Biochemist: The target is a bacterial BrnT family toxin: MKPPRQIFEFDAAKAASNLEKHGVSFAEAMTVFDDALSSTLPDDQRSNDELRFITVGMSSRQRLLFVVYTDTVSSIRIIGARLATATERKQYEET

The starting binder is a nanobody: EVQLVESGGGLVQAGGSLRLSCAASGFTFRKGVMTWYRQAPGKEREWVAAIAYKGVASYADSVKGRFTISRDNSKNTVYLQMNSLKPEDTAVYYCNVRGNLRGLGLVSYWGQGTQVTVSS

A model of the two together, with the target as the first chain:
């Protein structure tokens, strides 16, 4: 059996703000997780009781994105998304 | 098949040290984040330390300066060095891996856990 697919959540106000600020919809950000070449690392910007993750991967619109999210037991909550920097792109291409 | 096997738990006096190991198999180790979590009796599971492929690590505030996460890519193993242990560190410690490990989308796998008991 394959593992169950994760369910995505997000705050609508954060999604709207992110689209205005970064030009990336959360709908596009979710497609990054289908990129088999994507990579994931911990985000230690918040050092309280919540661990955040960063995934860098190619979206369905052929753009390399930097997606910040947190993990709940049954879902993934997207917190933010933006285009990857040149440095992040080089790291993606080297993997 | 992805497998995570924790070891190294035990009983230790306060102020002592333990090193936990998490041996991983069945995935490309460089694609995921390996995370130690712990769960004490009557409490919710909480994260402790996480490490990515290139050694980028993150720590919960309660363990910073006392715990060190590291990885040995040749053995597909992640370690948690726990120093200056306190009774409040008593818990079952779980290893987790998260990432797009086999091209099936974002997935997560858990080990069975290892008990750490710190006596006062």
């Amino acid at each position: 059996m394959k593992p169950p697919r994760q369910i995505f959540e997000f705050d609508a106000a954060k999604a709207a703000s992110n689209l205005e600020k970064h030009g990336v919809s959360f709908a596009e950000a979710m497609t990054v997780f289908d990129d088999a070449l994507s990579s994931t690392l911990p985000d230690d910007q918040r050092s309280n009781d919540e661990l955040r993750f960063i995934t860098v991967g190619m979206s369905s619109r052929q753009r390399l994105l930097f997606v910040v999210y947190t993990d709940t037991v049954s879902s993934i909550r997207i917190i933010g998304a933006r285009l990857a920097t040149a440095t992040e792109r080089k790291q993606y291409e080297e993997t | 098949e992805v497998q995570l096997v924790e070891s190294g738990g035990g009983l230790v006096q306060a102020g002592g040290s333990l090193r936990l190991s998490c041996a991983a198999s069945g995935f490309t180790f460089r694609k995921g984040v390996m995370t130690w979590y712990r769960q004490a009796p009557g409490k919710e599971r909480e994260w402790v330390a996480a490490i990515a492929y290139k050694g980028v690590a993150s720590y919960a505030d309660s363990v910073k300066g006392r715990f060190t996460i590291s990885r040995d890519n040749s053995k597909n193993t992640v370690y948690l060095q726990m120093n200056s242990l306190k009774p409040e560190d008593t818990a079952v410690y779980y290893c987790n891996v998260r990432g797009n490990l086999r091209g099936l989308g974002l997935v997560s796998y858990w080990g069975q856990g290892t008990q750490v008991t710190v006596s006062s």

How does it sit?

Structural biologist: The structures are computer models, and the effects on binding are predicted from them, not measured. Numbering runs sequentially along each chain. In the binder's CDR1, V33 rests on target T40, L41, P42 and F53, while CDR2 lies along target L41, P42 and D44. Framework W47 covers target L51. In CDR3, R98 forms a salt bridge with target D71, N100 hydrogen-bonds to the target backbone, and L106 nestles against target F33, Y69 and I76.

Biochemist: What does S58G+G99S+G103L do to the binder in the first round?

Structural biologist: S58 in CDR2 touches target P42 and D44. In CDR3, G99 grazes target T40 and G103 has no lasting contact. Predicted binding is weaker, so the starting design remains the current lead. G58 only brushes its former partners and neither CDR3 replacement engages. Losing the serine may matter, though the mutations aren't separated.

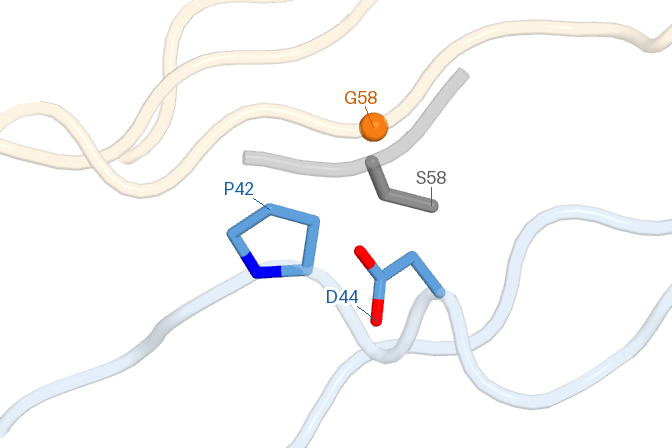
Binder S58G beside target P42 and D44, with the old side chain gray, the new one orange and target residues blue. Throughout, dashed lines are the polar contacts of just the one model drawn; the description keeps to bonds found in a majority of the models.

Biochemist: And A52G?

Structural biologist: This CDR2 alanine leans on target L41. Predicted binding is stronger, making this the current lead. Glycine only skims target T40, L41 and P42, but binder T35, W47 and V56 gain contacts with target L51, S47 and L41, respectively. Removing the methyl may let the surrounding surface settle closer.

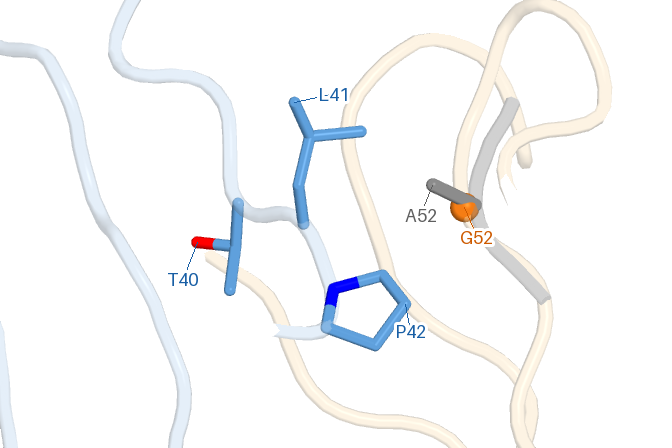
Binder A52G beside target T40, L41 and P42.

Biochemist: What about adding V33S+Y53N+L106V?

Structural biologist: Binder V33 and L106 occupy the patches I described, and Y53 in CDR2 lies against target S39 and L41. Predicted binding is far weaker. S33 and N53 hardly reach the target, while V106 keeps target F33 but loses Y69 and I76. The combined loss of nonpolar surface is the likely cause.

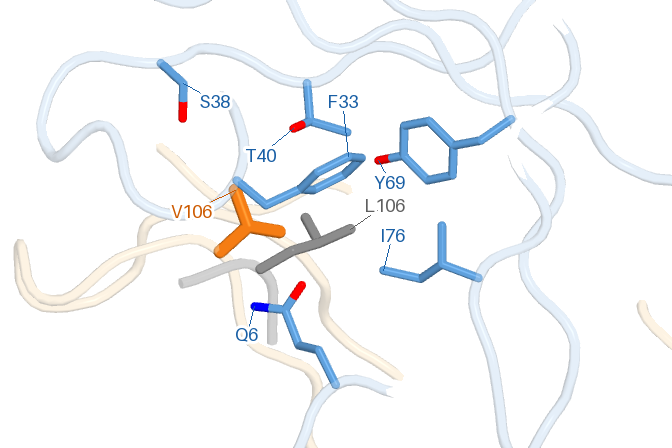
Binder L106V with target Q6, F33, Y69 and I76.

Biochemist: How does G32S fare?

Structural biologist: G32 in CDR1 grazes target T40. With serine, predicted binding is weaker. That contact stays marginal, and binder T35 loses target L51 while binder W47 changes partners. Glycine may allow a loop shape that a side chain disturbs.

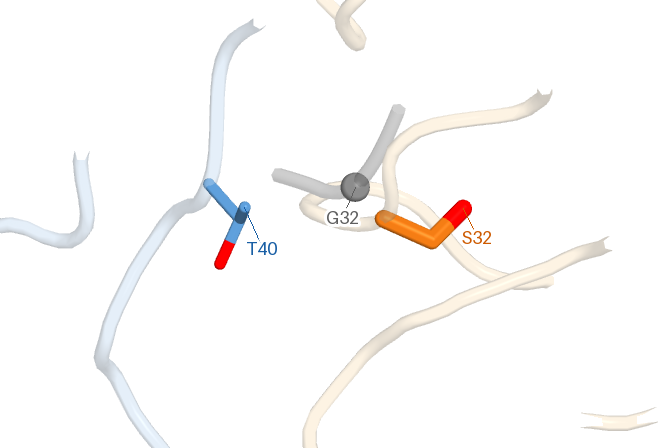
Binder G32S beside target T40.

Biochemist: What happens with K31P+Y53N+S58T?

Structural biologist: In the current lead, K31 in CDR1 touches target S38 and S39 and hydrogen-bonds to the backbone of target T40 and Y92. Binder Y53 covers target S39 and L41, and binder S58 meets target P42 and D44. This round gives weaker predicted binding. The pose moves and P31 disengages, although N53 finds backbone hydrogen bonds and T58 still bonds to target D44. Proline lacks a backbone NH and could disrupt the pairing, but it isn't tested alone.

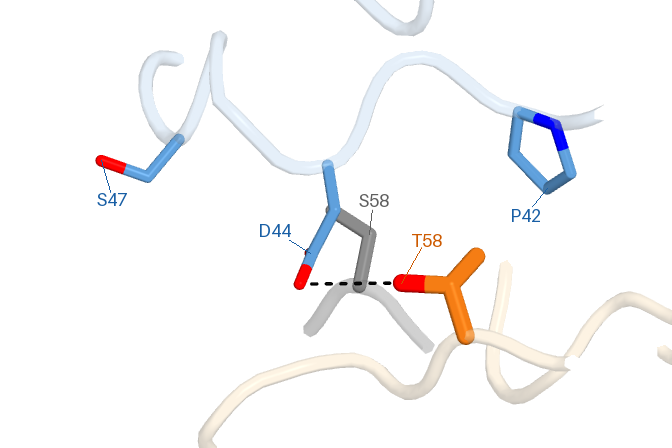
Binder S58T beside target P42, D44 and S47.

Biochemist: And A50L?

Structural biologist: A50 in CDR2 sits against target P42 and L51. Predicted binding becomes far weaker. Leucine touches the same pair, but binder V33 loses target P42 and binder T35 loses target L51. The extra bulk probably props the surfaces apart.

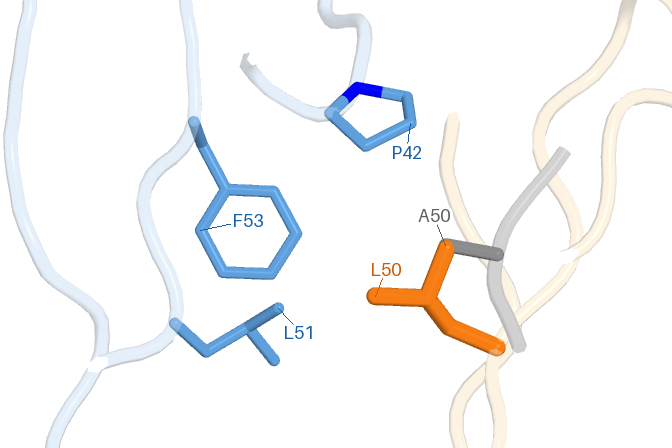
Binder A50L beside target P42, L51 and F53.

Biochemist: What does N100D do?

Structural biologist: Binder N100 hydrogen-bonds to the backbone of target F33 and D35. Aspartate makes predicted binding weaker. Both bonds disappear, leaving contact with target A36. Asparagine's amide can donate hydrogen bonds to backbone carbonyls and a carboxylate cannot, which likely explains it.

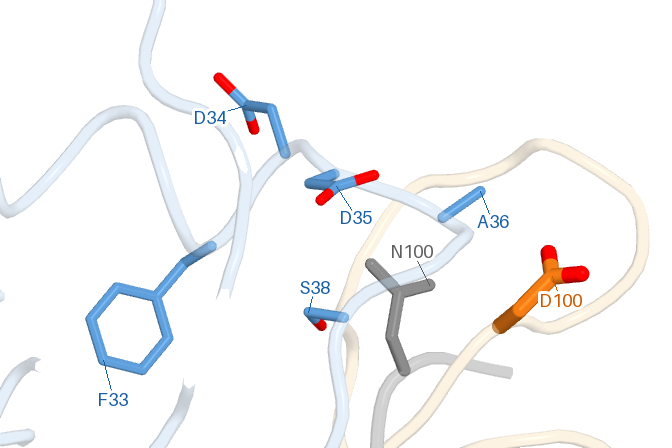
Binder N100D beside target F33, D34, D35 and A36.

Biochemist: How about T35S+G52V+V107A?

Structural biologist: T35 in CDR1 touches target L51, binder G52 skims target T40 through P42, and V107 in CDR3 has no stable partner in the current lead. Predicted binding is far weaker. The binder can't be placed reliably, so there are no contacts to interpret. Crowding by V52 is only a guess.

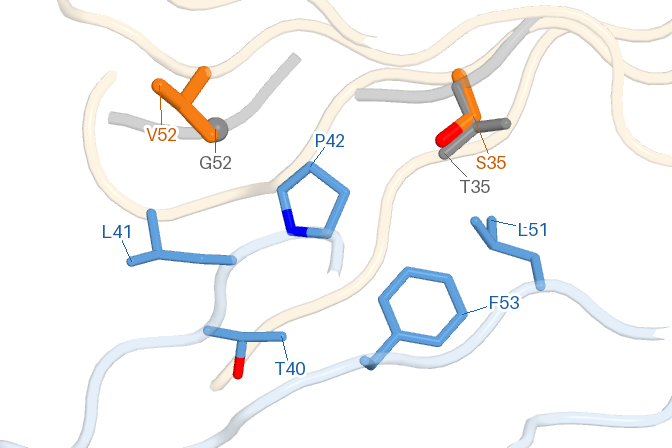
Binder G52V and T35S with target T40, L41, P42, L51 and F53.

Biochemist: And V33Y?

Structural biologist: Binder V33 spans target T40, L41, P42 and F53. Predicted binding comes out weaker. Tyrosine keeps target T40 and F53 and hydrogen-bonds to D71, but gives up L41 and P42. Compact valine seems to fit this patch better.

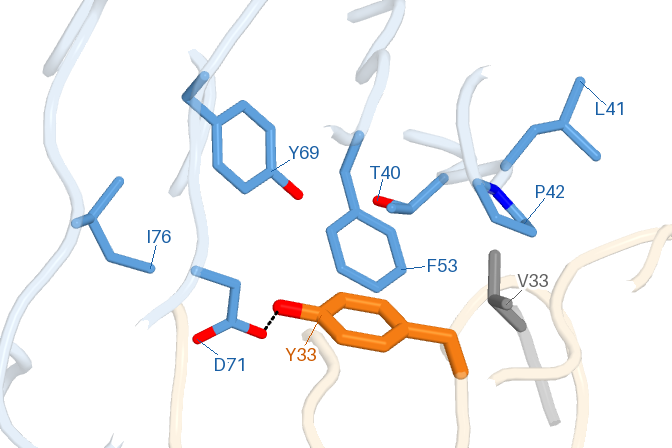
Binder V33Y with target T40, L41, P42, F53 and D71.

Biochemist: What comes of G32K+S58L+L106V?

Structural biologist: Binder G32 grazes target T40, binder S58 touches target P42 and bonds to D44, and binder L106 meets target F33, Y69 and I76. The result is weaker predicted binding. K32 bonds to the backbone of target A36 and S38, L58 trades target D44 for L51, and V106 loses target Y69 and its backbone bond with F33. The losses may outweigh the gains, with no single mutation clearly responsible.

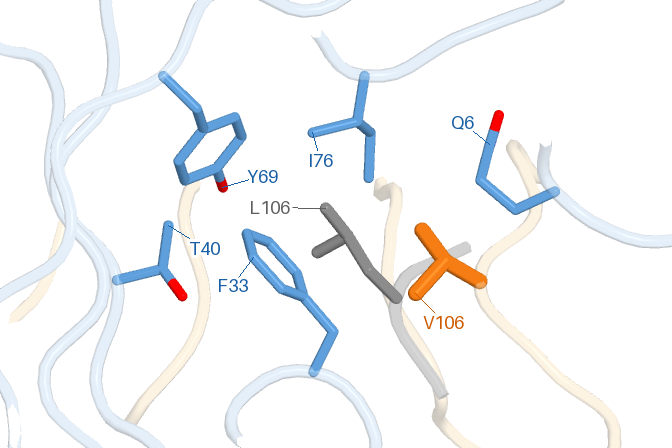
Binder L106V beside target Q6, F33, T40, Y69 and I76.

Biochemist: What about G52S?

Structural biologist: The glycine lightly touches target T40, L41 and P42. Predicted binding is weaker with serine. It presses on target L41, as alanine did, while binder V56 loses that residue and binder K54 loses a salt bridge with target E94. In this setting, even a small side chain may displace its neighbours.

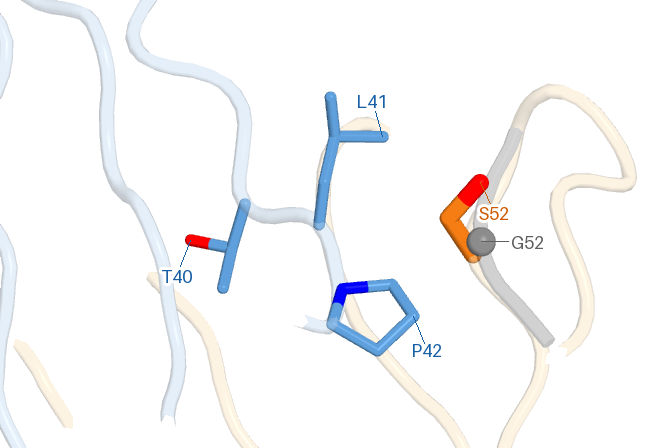
Binder G52S beside target T40, L41 and P42.

Biochemist: And G32E?

Structural biologist: Binder G32 has just its faint contact with target T40. Glutamate leaves predicted binding weaker. It finds no lasting partner, and binder T35 and W47 lose the same contacts as with G32S. That suggests a need for glycine's backbone freedom more than a charge problem.

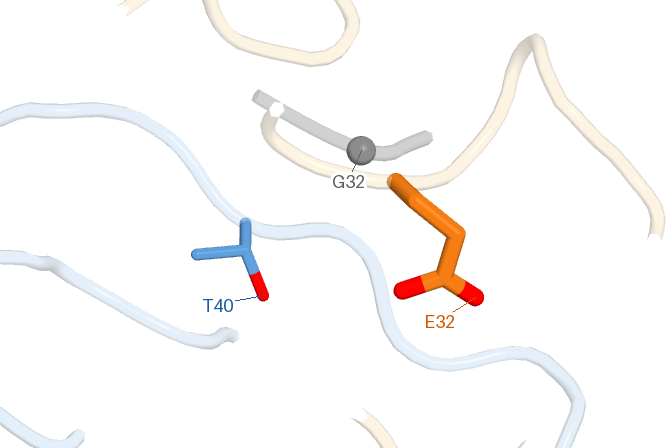
Binder G32E beside target T40.

Biochemist: What does R98L do?

Structural biologist: Binder R98 lies against target F53 and makes the salt bridge with D71. Predicted binding is stronger, and R98L joins A52G in the current lead. Leucine contacts target T40, F53, Y69 and D71, while binder S108 picks up a hydrogen bond to target D71. This partly aromatic patch apparently rewards nonpolar packing more than an ion pair.

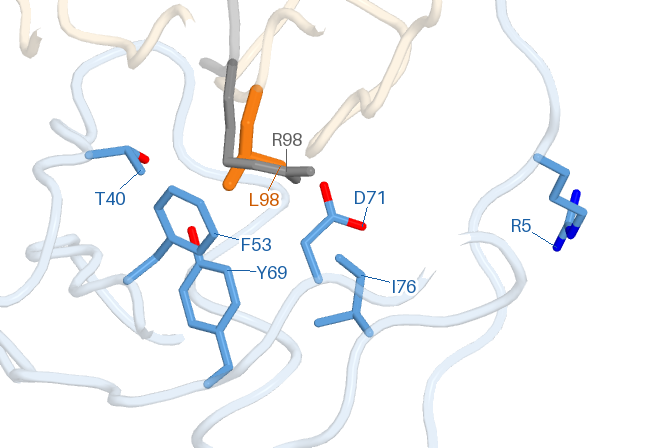
Binder R98L with target T40, F53, Y69 and D71.

Biochemist: And G52S on that background?

Structural biologist: Binder G52 now brushes target L41 and P42. Predicted binding is essentially unchanged, so glycine stays. Serine makes the same light contacts and no others are lost. Perhaps the binder sits a little differently with L98, leaving more room.

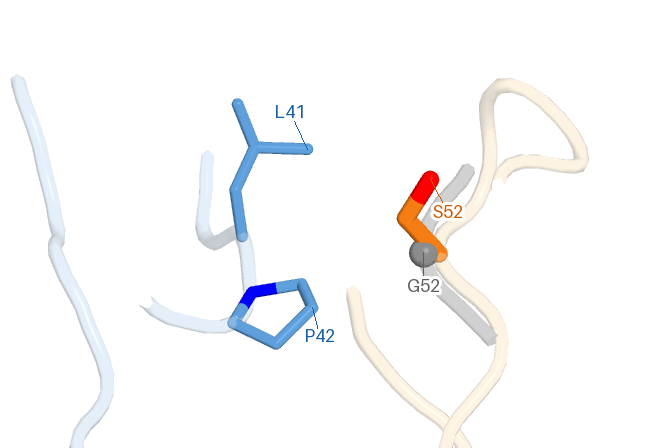
Binder G52S beside target L41 and P42.

Biochemist: How does L98D fare?

Structural biologist: Binder L98 sits among target T40, F53, Y69 and D71. Predicted binding turns far weaker. Aspartate loses target T40 and Y69 and puts a negative charge beside D71. Repulsion and lost packing probably both contribute.

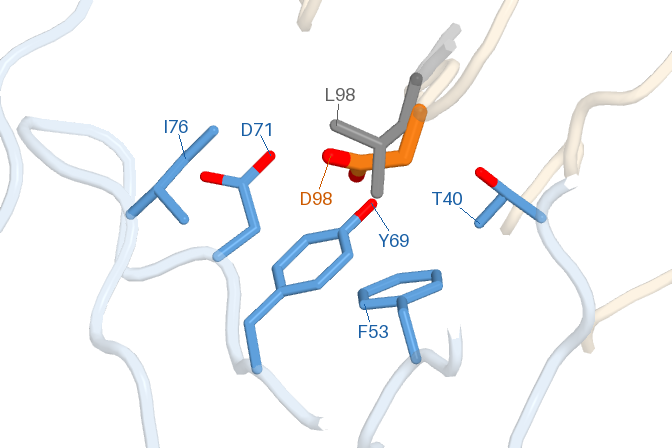
Binder L98D with target T40, F53, Y69 and D71.

Biochemist: What about T35D+L101D+L104Q?

Structural biologist: Binder T35 now only grazes target L51 and F53. In CDR3, L101 brushes target P3 and L104 rests on it. This round gives far weaker predicted binding. D35 stays marginal, D101 disengages and Q104 loosens from target P3. An unpaired charge near nonpolar residues could be costly, but these modest contact changes don't fully explain the drop.

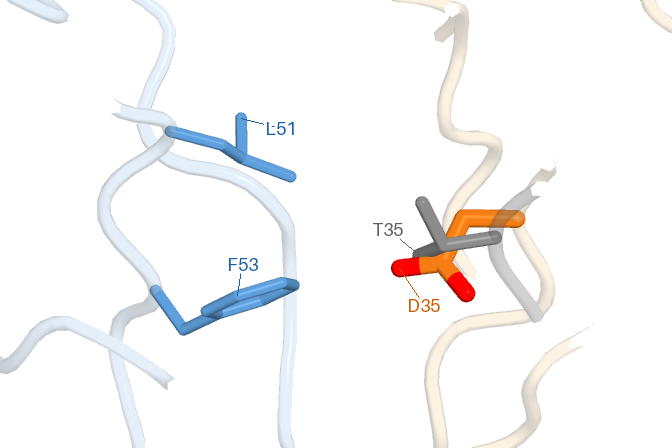
Binder T35D beside target L51 and F53.

Biochemist: And Y109F?

Structural biologist: Y109 in CDR3 lies on target M1 and P3. Predicted binding is about the same, and tyrosine is kept. Phenylalanine holds both contacts and adds target P4, while binder V2 gains a backbone bond with target M1. The hydroxyl appears dispensable.

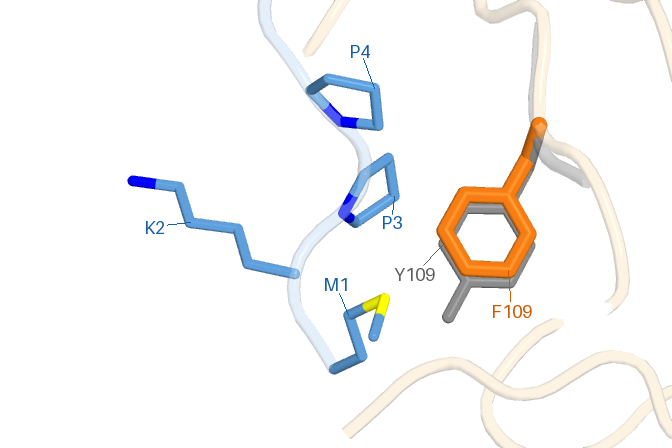
Binder Y109F beside target M1, K2, P3 and P4.

Biochemist: What happens with L98K?

Structural biologist: The leucine touches target T40, F53, Y69 and D71. With lysine, predicted binding is far weaker. It forms a salt bridge with target D71 but leaves the other partners. Pairing the charge seems a poor substitute for covering the aromatic rings.

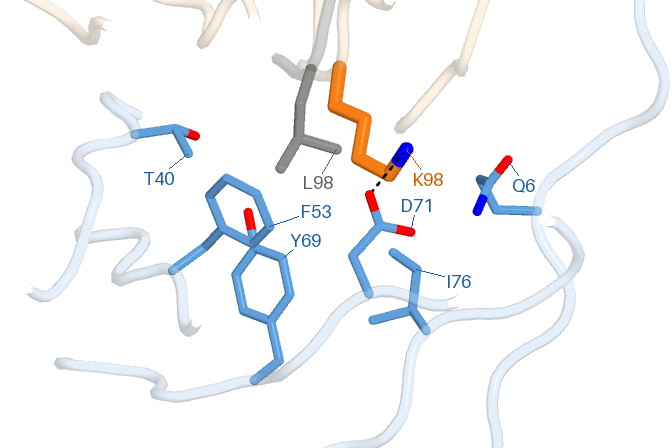
Binder L98K with target T40, F53, Y69 and D71.

Biochemist: And G52S+K54L+V56T?

Structural biologist: All are in CDR2. G52 skims target L41 and P42, K54 rests on target L41, and V56 now lacks a steady partner. Predicted binding is stronger, so this becomes the current lead. The replacements make much the same contacts, while binder W47 gains target E50 and binder L104 and V107 lose target P3. The contacts don't clearly explain the gain. G52S alone was neutral here, and leucine may suit target L41 better than lysine, but neither K54L nor V56T is isolated.

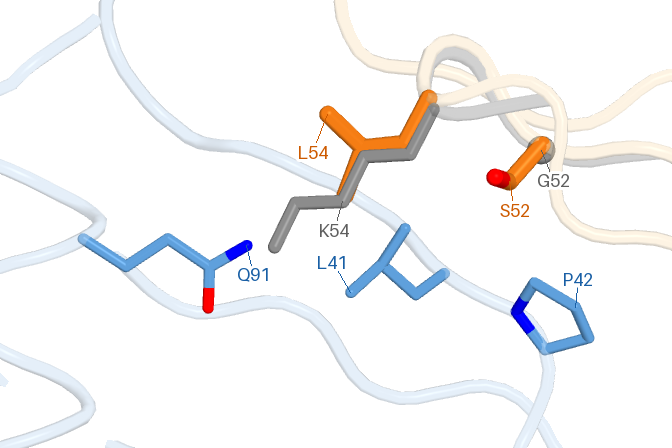
Binder K54L and G52S beside target L41, P42 and Q91.

Biochemist: Which design is best overall?

Structural biologist: That one. It carries A52S+K54L+V56T+R98L relative to the start, and its predicted binding is far stronger, with a confidently modelled interface. Its sequence is: EVQLVESGGGLVQAGGSLRLSCAASGFTFRKGVMTWYRQAPGKEREWVAAISYLGTASYADSVKGRFTISRDNSKNTVYLQMNSLKPEDTAVYYCNVLGNLRGLGLVSYWGQGTQVTVSS

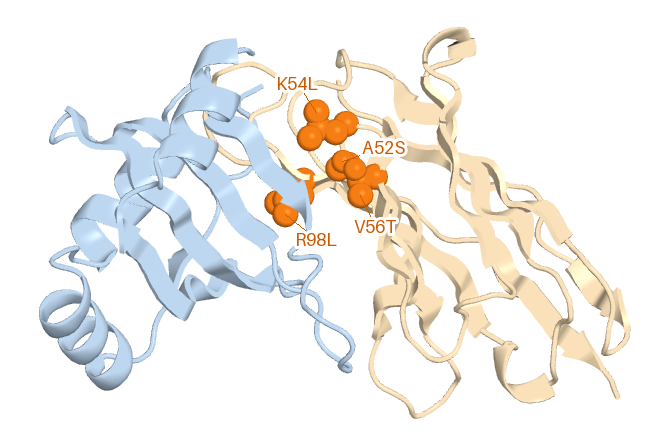
The whole final complex, with the target pale blue, the binder pale orange and side chains that differ from the start as orange spheres.

Biochemist: So what does this target want from a binder?

Structural biologist: The predictions favor well-fitted nonpolar side chains at the center, most clearly leucine at binder position 98 against target F53 and Y69, with binder S108 bonding to target D71. They favor keeping binder V33 on the target's T40 to P42 strand and, judging from combined mutations, binder L106 against target F33, Y69 and I76. Binder Y53 and L54 cover target L41, framework W47 covers target L51, and either tyrosine or phenylalanine serves at binder 109. Binder K31 and N100 hold the target backbone through hydrogen bonds, with an amide preferred at 100.

They also favor small binder residues nearby: glycine at 32, alanine at 50, and glycine at 52, or serine once L98 is present. They argue against a charge at binder 98, an acid at 100, extra bulk at 33 or 50, and stripping away several nonpolar contacts at once.